User: A phenylalanine just past a greasy helix sits among several binder side chains at this site on an HMA domain-containing protein from Polaribacter glomeratus.

The target is: MNKKKKKMKTKNNEKKSLRKTISYLFFFIILIFSNCNKDDTQPNCGCDSETKAIINESTQLIGAITYKEQTQSNSYYTNRYWITITDSSCSNCAQHMIVCNEDLITNEILSILNSQTSLNVKFSGELKEVCEKRFDISNISYQLLTLTKIELQ

The starting minibinder is: DILSDMSKAISNGDEKLFKKVLDKMLSGHSEKDKEEVKKIMIEVFKQIQQVKSNPFLAIHVARNMMVAKFGLSKEEVPIPNSKIKAVMKADASQ

Folding the sequences together gives this model.
């Protein structure tokens, strides 16, 4: 006879059950993000265009800031600072956010980037559409980012 | 069903429906635990609404907030490779 399920009334077991429910809530949420609603509205693009998304400071989102030097003559968004978010489950996937207002990047961050290729930062800001189309890179996404805050992690 | 209601709540920004779905999903837990979880999840819902035009970022915002606020490990809130690829493909179709 299996009694484990019925009579495990410890606070430890209640916490484990709650954590599993919370994990299930997350899984449900990510299952739902499967379809973008395609909008036929022709959006403006560029750093002065309308805001498409807001990363609030309270989210404490972390990305890697790098300086993207031009390596090919036909490269877009080069010679600018990028903040990139990747995911360990997809090594070729990235969300690139090209920084519009580079003056918000602190001298402390700039000094570290003189000796390092990339640096993790906490950031917040407003995302805007890029003007250049990127038809050949399905695992890479680009937006422009107007920073509202950036700081060392 | 629960999945359909969750999808409508997130798509339409319907906080009332989201709370109803939470009540259903939390029905096996104490009222104290329900209220704590609901408070945090409503904040997650609100932040997701601000980034939902970018599903990749929305998933990562949700994960980051839930890890921080519930004290979860990343292994408790994994994102499957197939899901990351799916949301990136949807963005790239523009």
């Amino acid at each position: 006879m299996n009694k484990k399920k019925k009579k495990m009334k410890t606070k430890n077991n209640e916490k484990k059950s709650l954590r599993k429910t919370i994990s299930y809530l997350f899984f449900f949420i990510i299952l739902i993000f499967s379809n973008c609603n395609k909008d036929d509205t022709q959006p403006n693009c560029g750093c002065d265009s309308e805001t498409k998304a807001i990363i609030n400071e309270s989210t404490q989102l972390i990305g890697a800031i790098t300086y993207k030097e031009q390596t090919q003559s036909n490269s877009y968004y080069t010679n600018r600072y990028w903040i990139t978010i990747t995911d360990s489950s997809c090594s070729n996937c990235a969300q690139h956010m090209i920084v519009c207002n580079e003056d918000l990047i602190t001298n402390e961050i700039l000094s570290i980037l003189n000796s390092q290729t990339s640096l993790n930062v906490k950031f917040s800001g407003e995302l805007k559409e890029v003007c250049e189309k990127r038809f050949d890179i399905s695992n890479i996404s680009y937006q422009l980012l107007t920073l509202t805050k950036i700081e060392l992690q | 069903d629960i999945l359909s209601d969750m999808s409508k709540a997130i798509s339409n920004g319907d906080e009332k429906l989201f709370k109803k779905v939470l009540d259903k999903m939390l029905s096996g837990h104490s009222e104290k635990d329900k209220e704590e979880v609901k408070k945090i999840m409503i904040e997650v819902f609100k932040q997701i609404q601000q980034v939902k035009s970018n599903p990749f970022l929305a998933i990562h915002v949700a994960r980051n907030m839930m890890v921080a606020k519930f004290g979860l490990s990343k292994e408790e809130v994994p994102i499957p490779n197939s899901k990351i690829k799916a949301v990136m493909k949807a963005d790239a179709s523009q």

What can we know about changing this binder?

Model: Every structure and binding outcome here is computed, not measured. Each mutant is compared with the running best, initially the starting design.

User: Take alanine 62 to lysine and arginine 63 to glycine, in helix 4. Ala62 grazes target Phe26, while Arg63 packs against it and forms a salt bridge with target Asp87.

Model: Computed binding goes down sharply, and no reliable pose emerges. Losing the salt bridge could be responsible, as could putting a charge beside an aromatic ring.

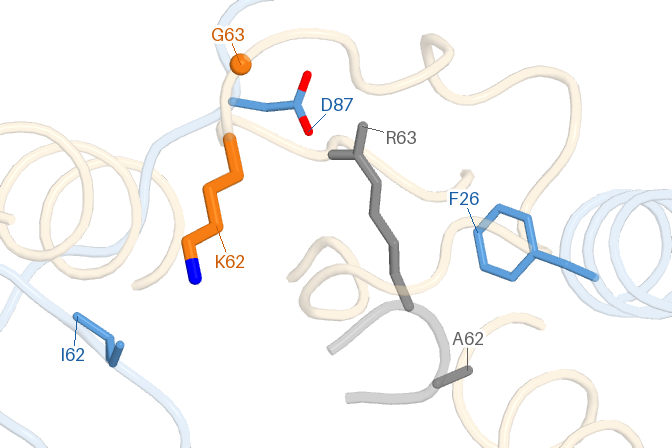
Alanine 62 to lysine and arginine 63 to glycine, laid onto the earlier pose near target Phe26 and Asp87, with old side chains gray, new ones orange and target residues blue. Only one of the repeated predictions is pictured each time, with dashes for its possible hydrogen bonds; the description keeps to bonds found in a majority of the models.

User: What about proline 78 to lysine and glutamine 94 to glutamate? These loop residues brush the target, Pro78 at Phe26 and Ile30, Gln94 at Lys38.

Model: The pair comes out ahead in the prediction and becomes the running best. Lys78 skims target Ser89, and Glu94 skims target Asp40, Gln42 and Lys133. Such light contacts don't explain the gain or show which change matters.

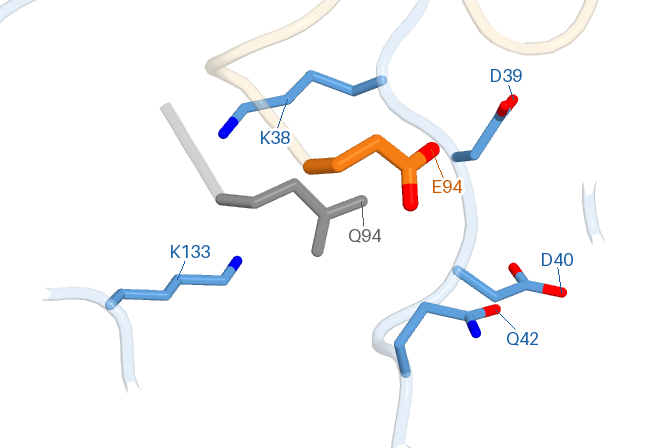
Glutamine 94 to glutamate, with target Lys38, Asp40, Gln42 and Lys133.

User: And methionine 6 to phenylalanine with isoleucine 79 to valine? Met6, in helix 1, lies against target Phe28 and Ile32. Ile79 touches target Phe26 and Ile30, and its backbone hydrogen-bonds to target Ser89.

Model: This mutant is computed to be unfavorable. Val79 keeps those partners, and Phe6 adds target Leu25 and Ile29, but binder Leu3 loses target Ile32. The ring may crowd its neighbors, or valine may fill its space less well.

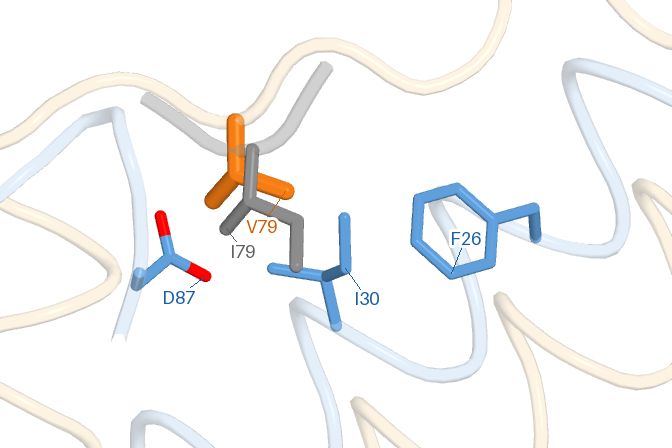
Isoleucine 79 to valine, with target Phe26, Ile30 and Asp87.

User: Aspartate 33 to valine? Asp33, in helix 3, rests on target Leu18.

Model: Computed binding goes down. Val33 still meets Leu18, but binder Val37 loses target Ile22. Valine's branched side chain may sit poorly in this helix.

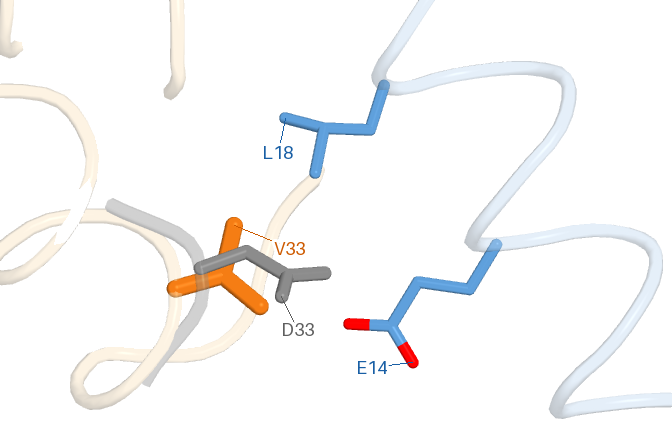
Aspartate 33 to valine, with target Glu14 and Leu18.

User: How does methionine 88 to leucine fare? From helix 5, Met88 reaches target Cys93, Asn139, Ile140 and Ser141.

Model: It is computed to be favorable and joins the running best. Leu88 retains only Cys93 and Asn139, while binder Leu57 gains target Leu127. A compact, less flexible hydrophobic side chain may let the surrounding surfaces settle together.

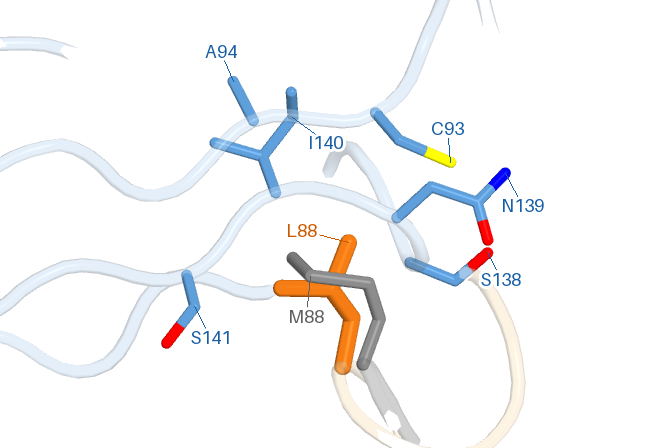
Methionine 88 to leucine, with target Cys93, Asn139, Ile140 and Ser141.

User: Asparagine 64 to glutamate? Asn64, in helix 4, hydrogen-bonds to the backbone of target Thr59 and Gln60.

Model: It falls far behind in the prediction, with no dependable pose. Asparagine's amide can donate hydrogen bonds to backbone carbonyls. Glutamate is longer, charged and unable to donate, which probably explains the loss.

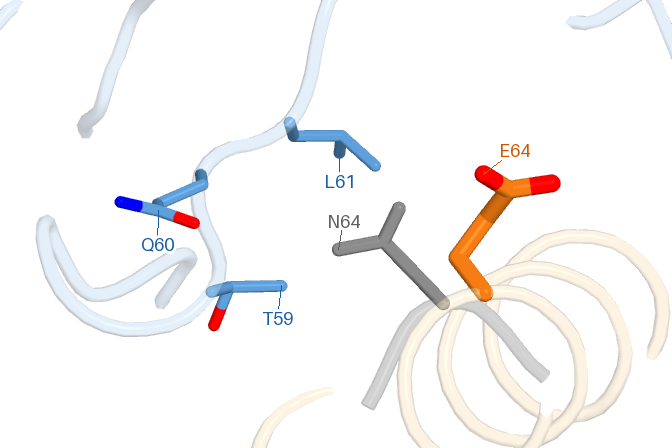
Asparagine 64 to glutamate, with target Thr59, Gln60 and Leu61.

User: Consider isoleucine 2 to serine with isoleucine 84 to tyrosine. Ile2 touches target Phe28, and Ile84 nestles against target Asp87, Cys90 and Cys93.

Model: Computed binding drops steeply, leaving the pose uncertain. Serine offers little hydrophobic surface and tyrosine may be too bulky, but their effects can't be separated.

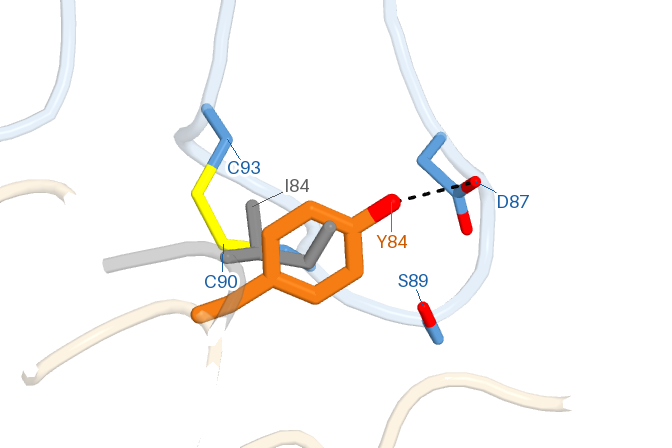
Isoleucine 84 to tyrosine, with target Asp87, Cys90 and Cys93.

User: Alanine 86 to glutamine? Ala86, in helix 5, contacts target Ser34.

Model: Computed binding goes up, so the running best takes this change. Gln86 still meets Ser34, while binder packing shifts elsewhere, with Ile59 trading target Ile29 for Ile30. A polar side chain may suit the serine, though no new hydrogen bond appears.

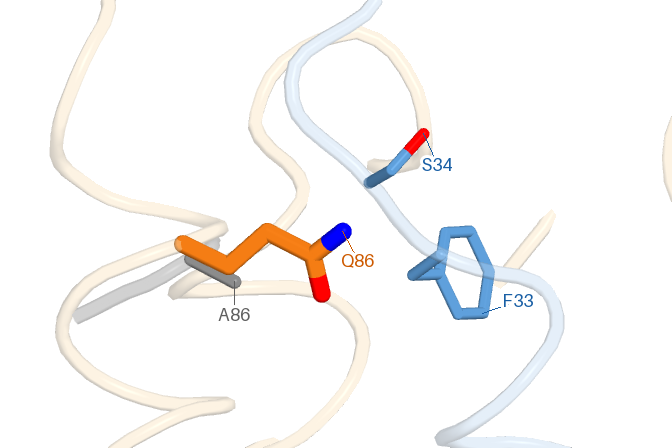
Alanine 86 to glutamine, with target Phe33 and Ser34.

User: Further along that helix, alanine 90 to methionine with aspartate 91 to glutamine? Ala90 has no lasting contact, and Asp91 hydrogen-bonds to target Ser141.

Model: The pair is computed to be strongly unfavorable. Met90 grazes target Phe33, Ser34, Cys36 and Lys38, while Gln91 bonds to Ser141 and target Gln95. The added contacts don't explain the loss, though extra bulk or the missing charge might.

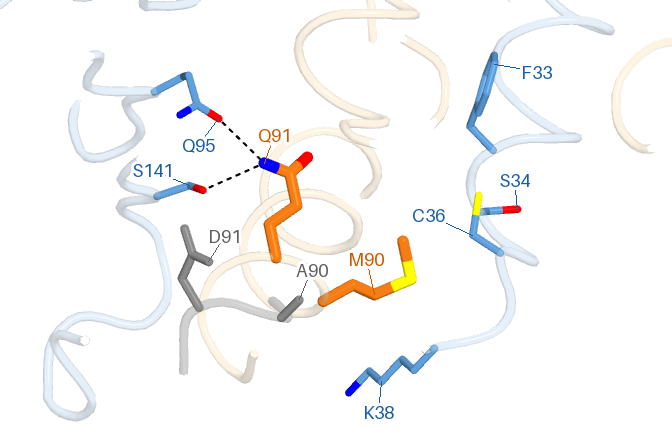
Alanine 90 to methionine and aspartate 91 to glutamine, with the old binder laid onto the new pose near target Phe33, Gln95 and Ser141.

User: Valine 37 to alanine with alanine 62 to glycine? Val37, in helix 3, covers target Leu18 and Ile22, and Ala62 lightly touches target Phe26 and Ile29.

Model: This mutant comes out far behind in the prediction and has no trustworthy pose. Both changes remove carbon facing the greasy helix, and glycine may also loosen binder helix 4.

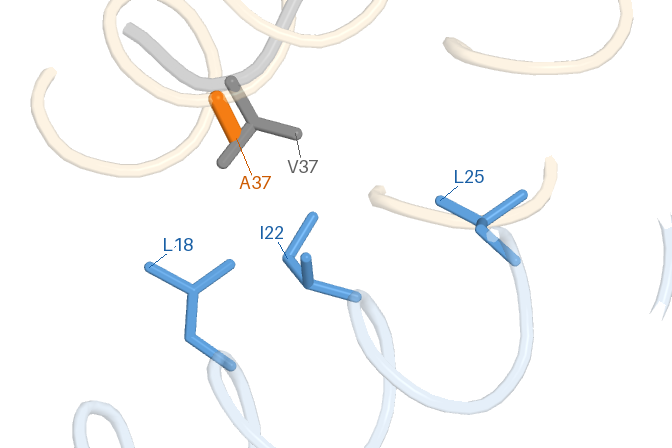
Valine 37 to alanine, with target Leu18, Ile22 and Leu25.

User: Lysine 85 to methionine with valine 87 to phenylalanine, in helix 5? Lys85 lies along target Cys90 and Asn139, and Val87 against target Phe33.

Model: Computed binding goes down a long way. Met85 loses Cys90, while Phe87 spreads onto target Ile30 and Ser34. The lost contact or crowding around Phe33 could be at fault.

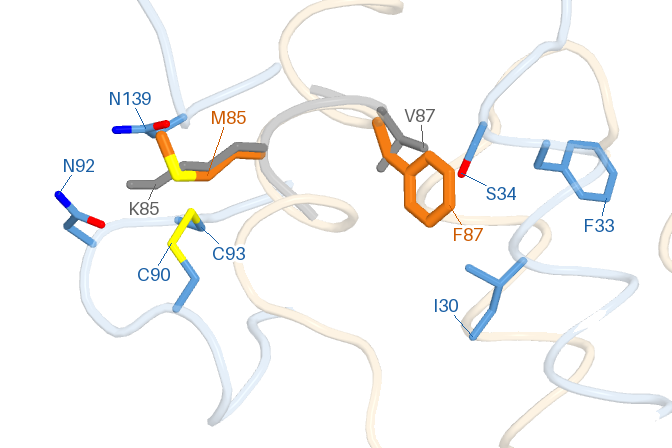
Lysine 85 to methionine and valine 87 to phenylalanine, with target Phe33, Cys90 and Asn139.

User: Serine 7 to tyrosine? Ser7, in helix 1, touches target Ile32.

Model: That is computed to be unfavorable. Tyr7 finds no additional partner, and binder Val37 and Asn64 lose some packing. The ring may nudge the binder out of position.

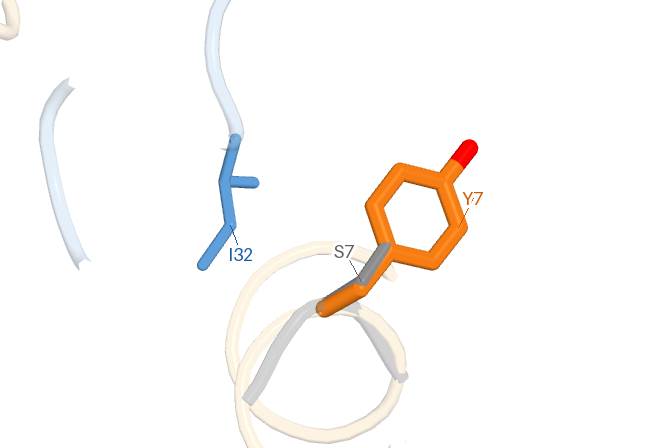
Serine 7 to tyrosine, with target Ile32.

User: Leucine 88 to alanine? Leu88 sits against target Cys93 and Asn139.

Model: Alanine comes out behind in the prediction, although it touches both residues. With methionine also trailing leucine, this spot seems to prefer a side chain that fills it compactly.

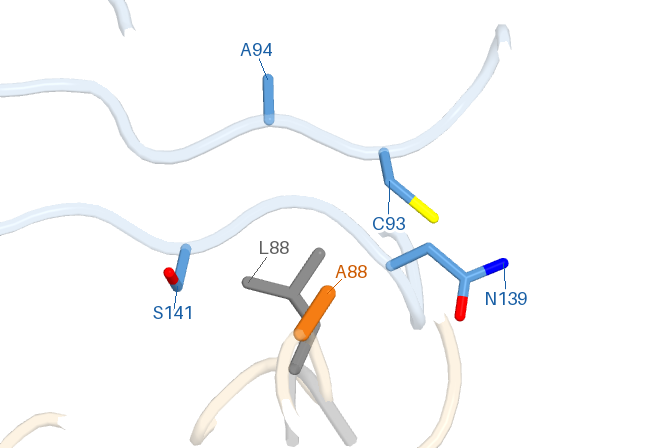
Leucine 88 to alanine, with target Cys93 and Asn139.

User: Glutamine 50 to lysine with serine 93 to alanine? Gln50, in helix 3, packs against target Ile54, and their backbones hydrogen-bond. Ser93, in the tail, has no persistent partner.

Model: Computed binding is essentially unchanged, and the running best stands. Lys50 preserves both interactions, and Ala93 stays free. The swap is probably tolerated because lysine offers the same backbone and a similar carbon stem.

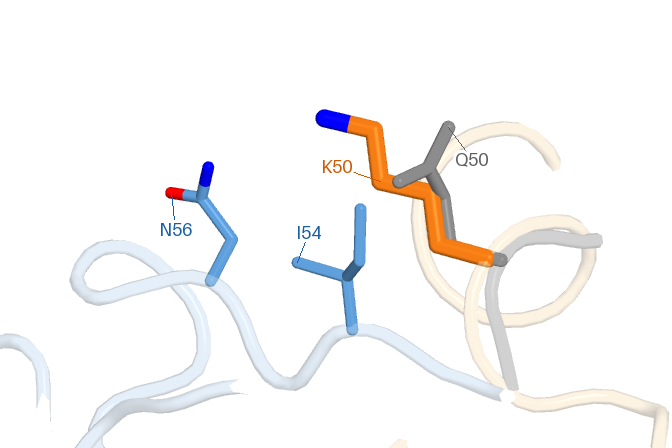
Glutamine 50 to lysine, with target Ile54 and Asn56.

User: Asparagine 54 to alanine with valine 61 to glycine? Asn54, in a loop, hydrogen-bonds to target Gln95 and Gln143. Val61, in helix 4, presses on target Thr59 and Leu61.

Model: The prediction puts this mutant far behind. Ala54 only skims target Leu127, Gly61 hardly reaches its former partners, and binder Asn64 loses its bond to Thr59. Lost hydrogen bonds and lost packing may both contribute.

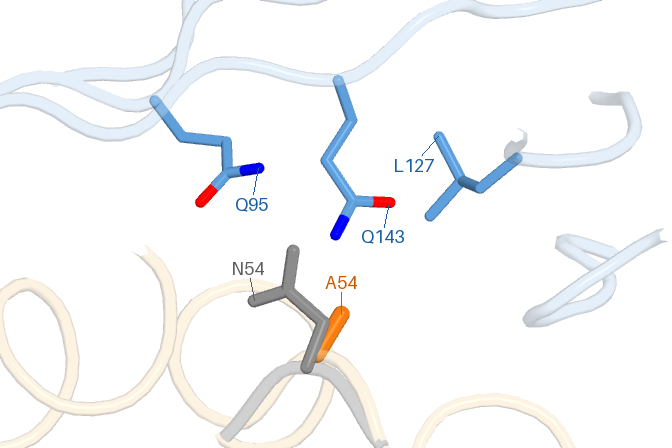
Asparagine 54 to alanine, with target Gln95, Leu127 and Gln143.

User: And valine 87 to methionine, where Val87 meets target Phe33?

Model: Computed binding goes down. Met87 extends to target Ile30 and Ser34, as phenylalanine does, and binder Ile59 loses Phe33. Larger side chains here probably disturb the packing around that ring.

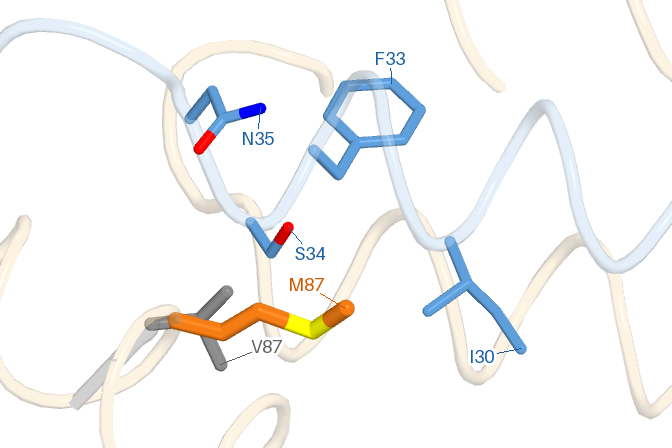
Valine 87 to methionine, with target Ile30, Phe33 and Ser34.

User: Which design is best overall?

Model: The one carrying proline 78 to lysine, alanine 86 to glutamine, methionine 88 to leucine and glutamine 94 to glutamate. It comes out far ahead of the start in the prediction, with a confidently modelled interface.

Its sequence is: DILSDMSKAISNGDEKLFKKVLDKMLSGHSEKDKEEVKKIMIEVFKQIQQVKSNPFLAIHVARNMMVAKFGLSKEEVKIPNSKIKQVLKADASE

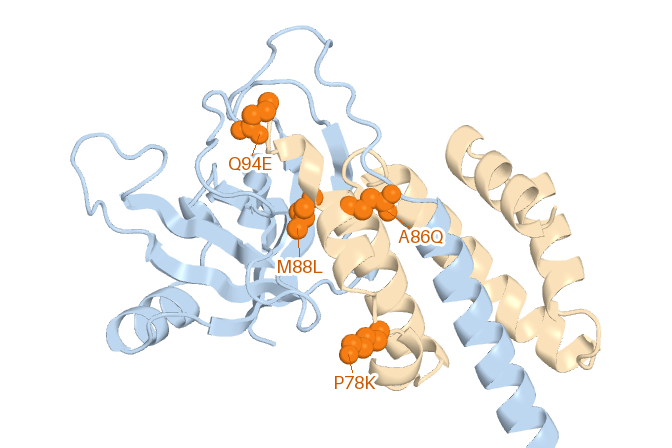
The final complex, target pale blue and binder pale orange, with changed side chains as orange spheres.

User: What does this target want from a binder?

Model: The predictions favor hydrophobic cover along the target's helix, from Leu18 to the adjoining Phe33, supplied by binder residues including Ile2, Met6, Val37, Ile59 and Ile79. In the binder, they favor valine at 87, leucine at 88 and glutamine at 86, along with the Lys78 and Glu94 pair.

The modelled polar anchors are binder Asn64 against the target's Thr59 and Gln60 backbone, Arg63 against target Asp87, and Asn54 against target Gln95 and Gln143. Only Asn64 is tested alone, so the case for the others is weaker.

The predictions argue against glutamate at binder position 64, valine at 33, alanine at 88 and added bulk at 7 or 87. Mutants placing glycine in helix 4 also fare poorly, though each carries another change. Overall, a snug fit seems to matter more than touching additional target residues.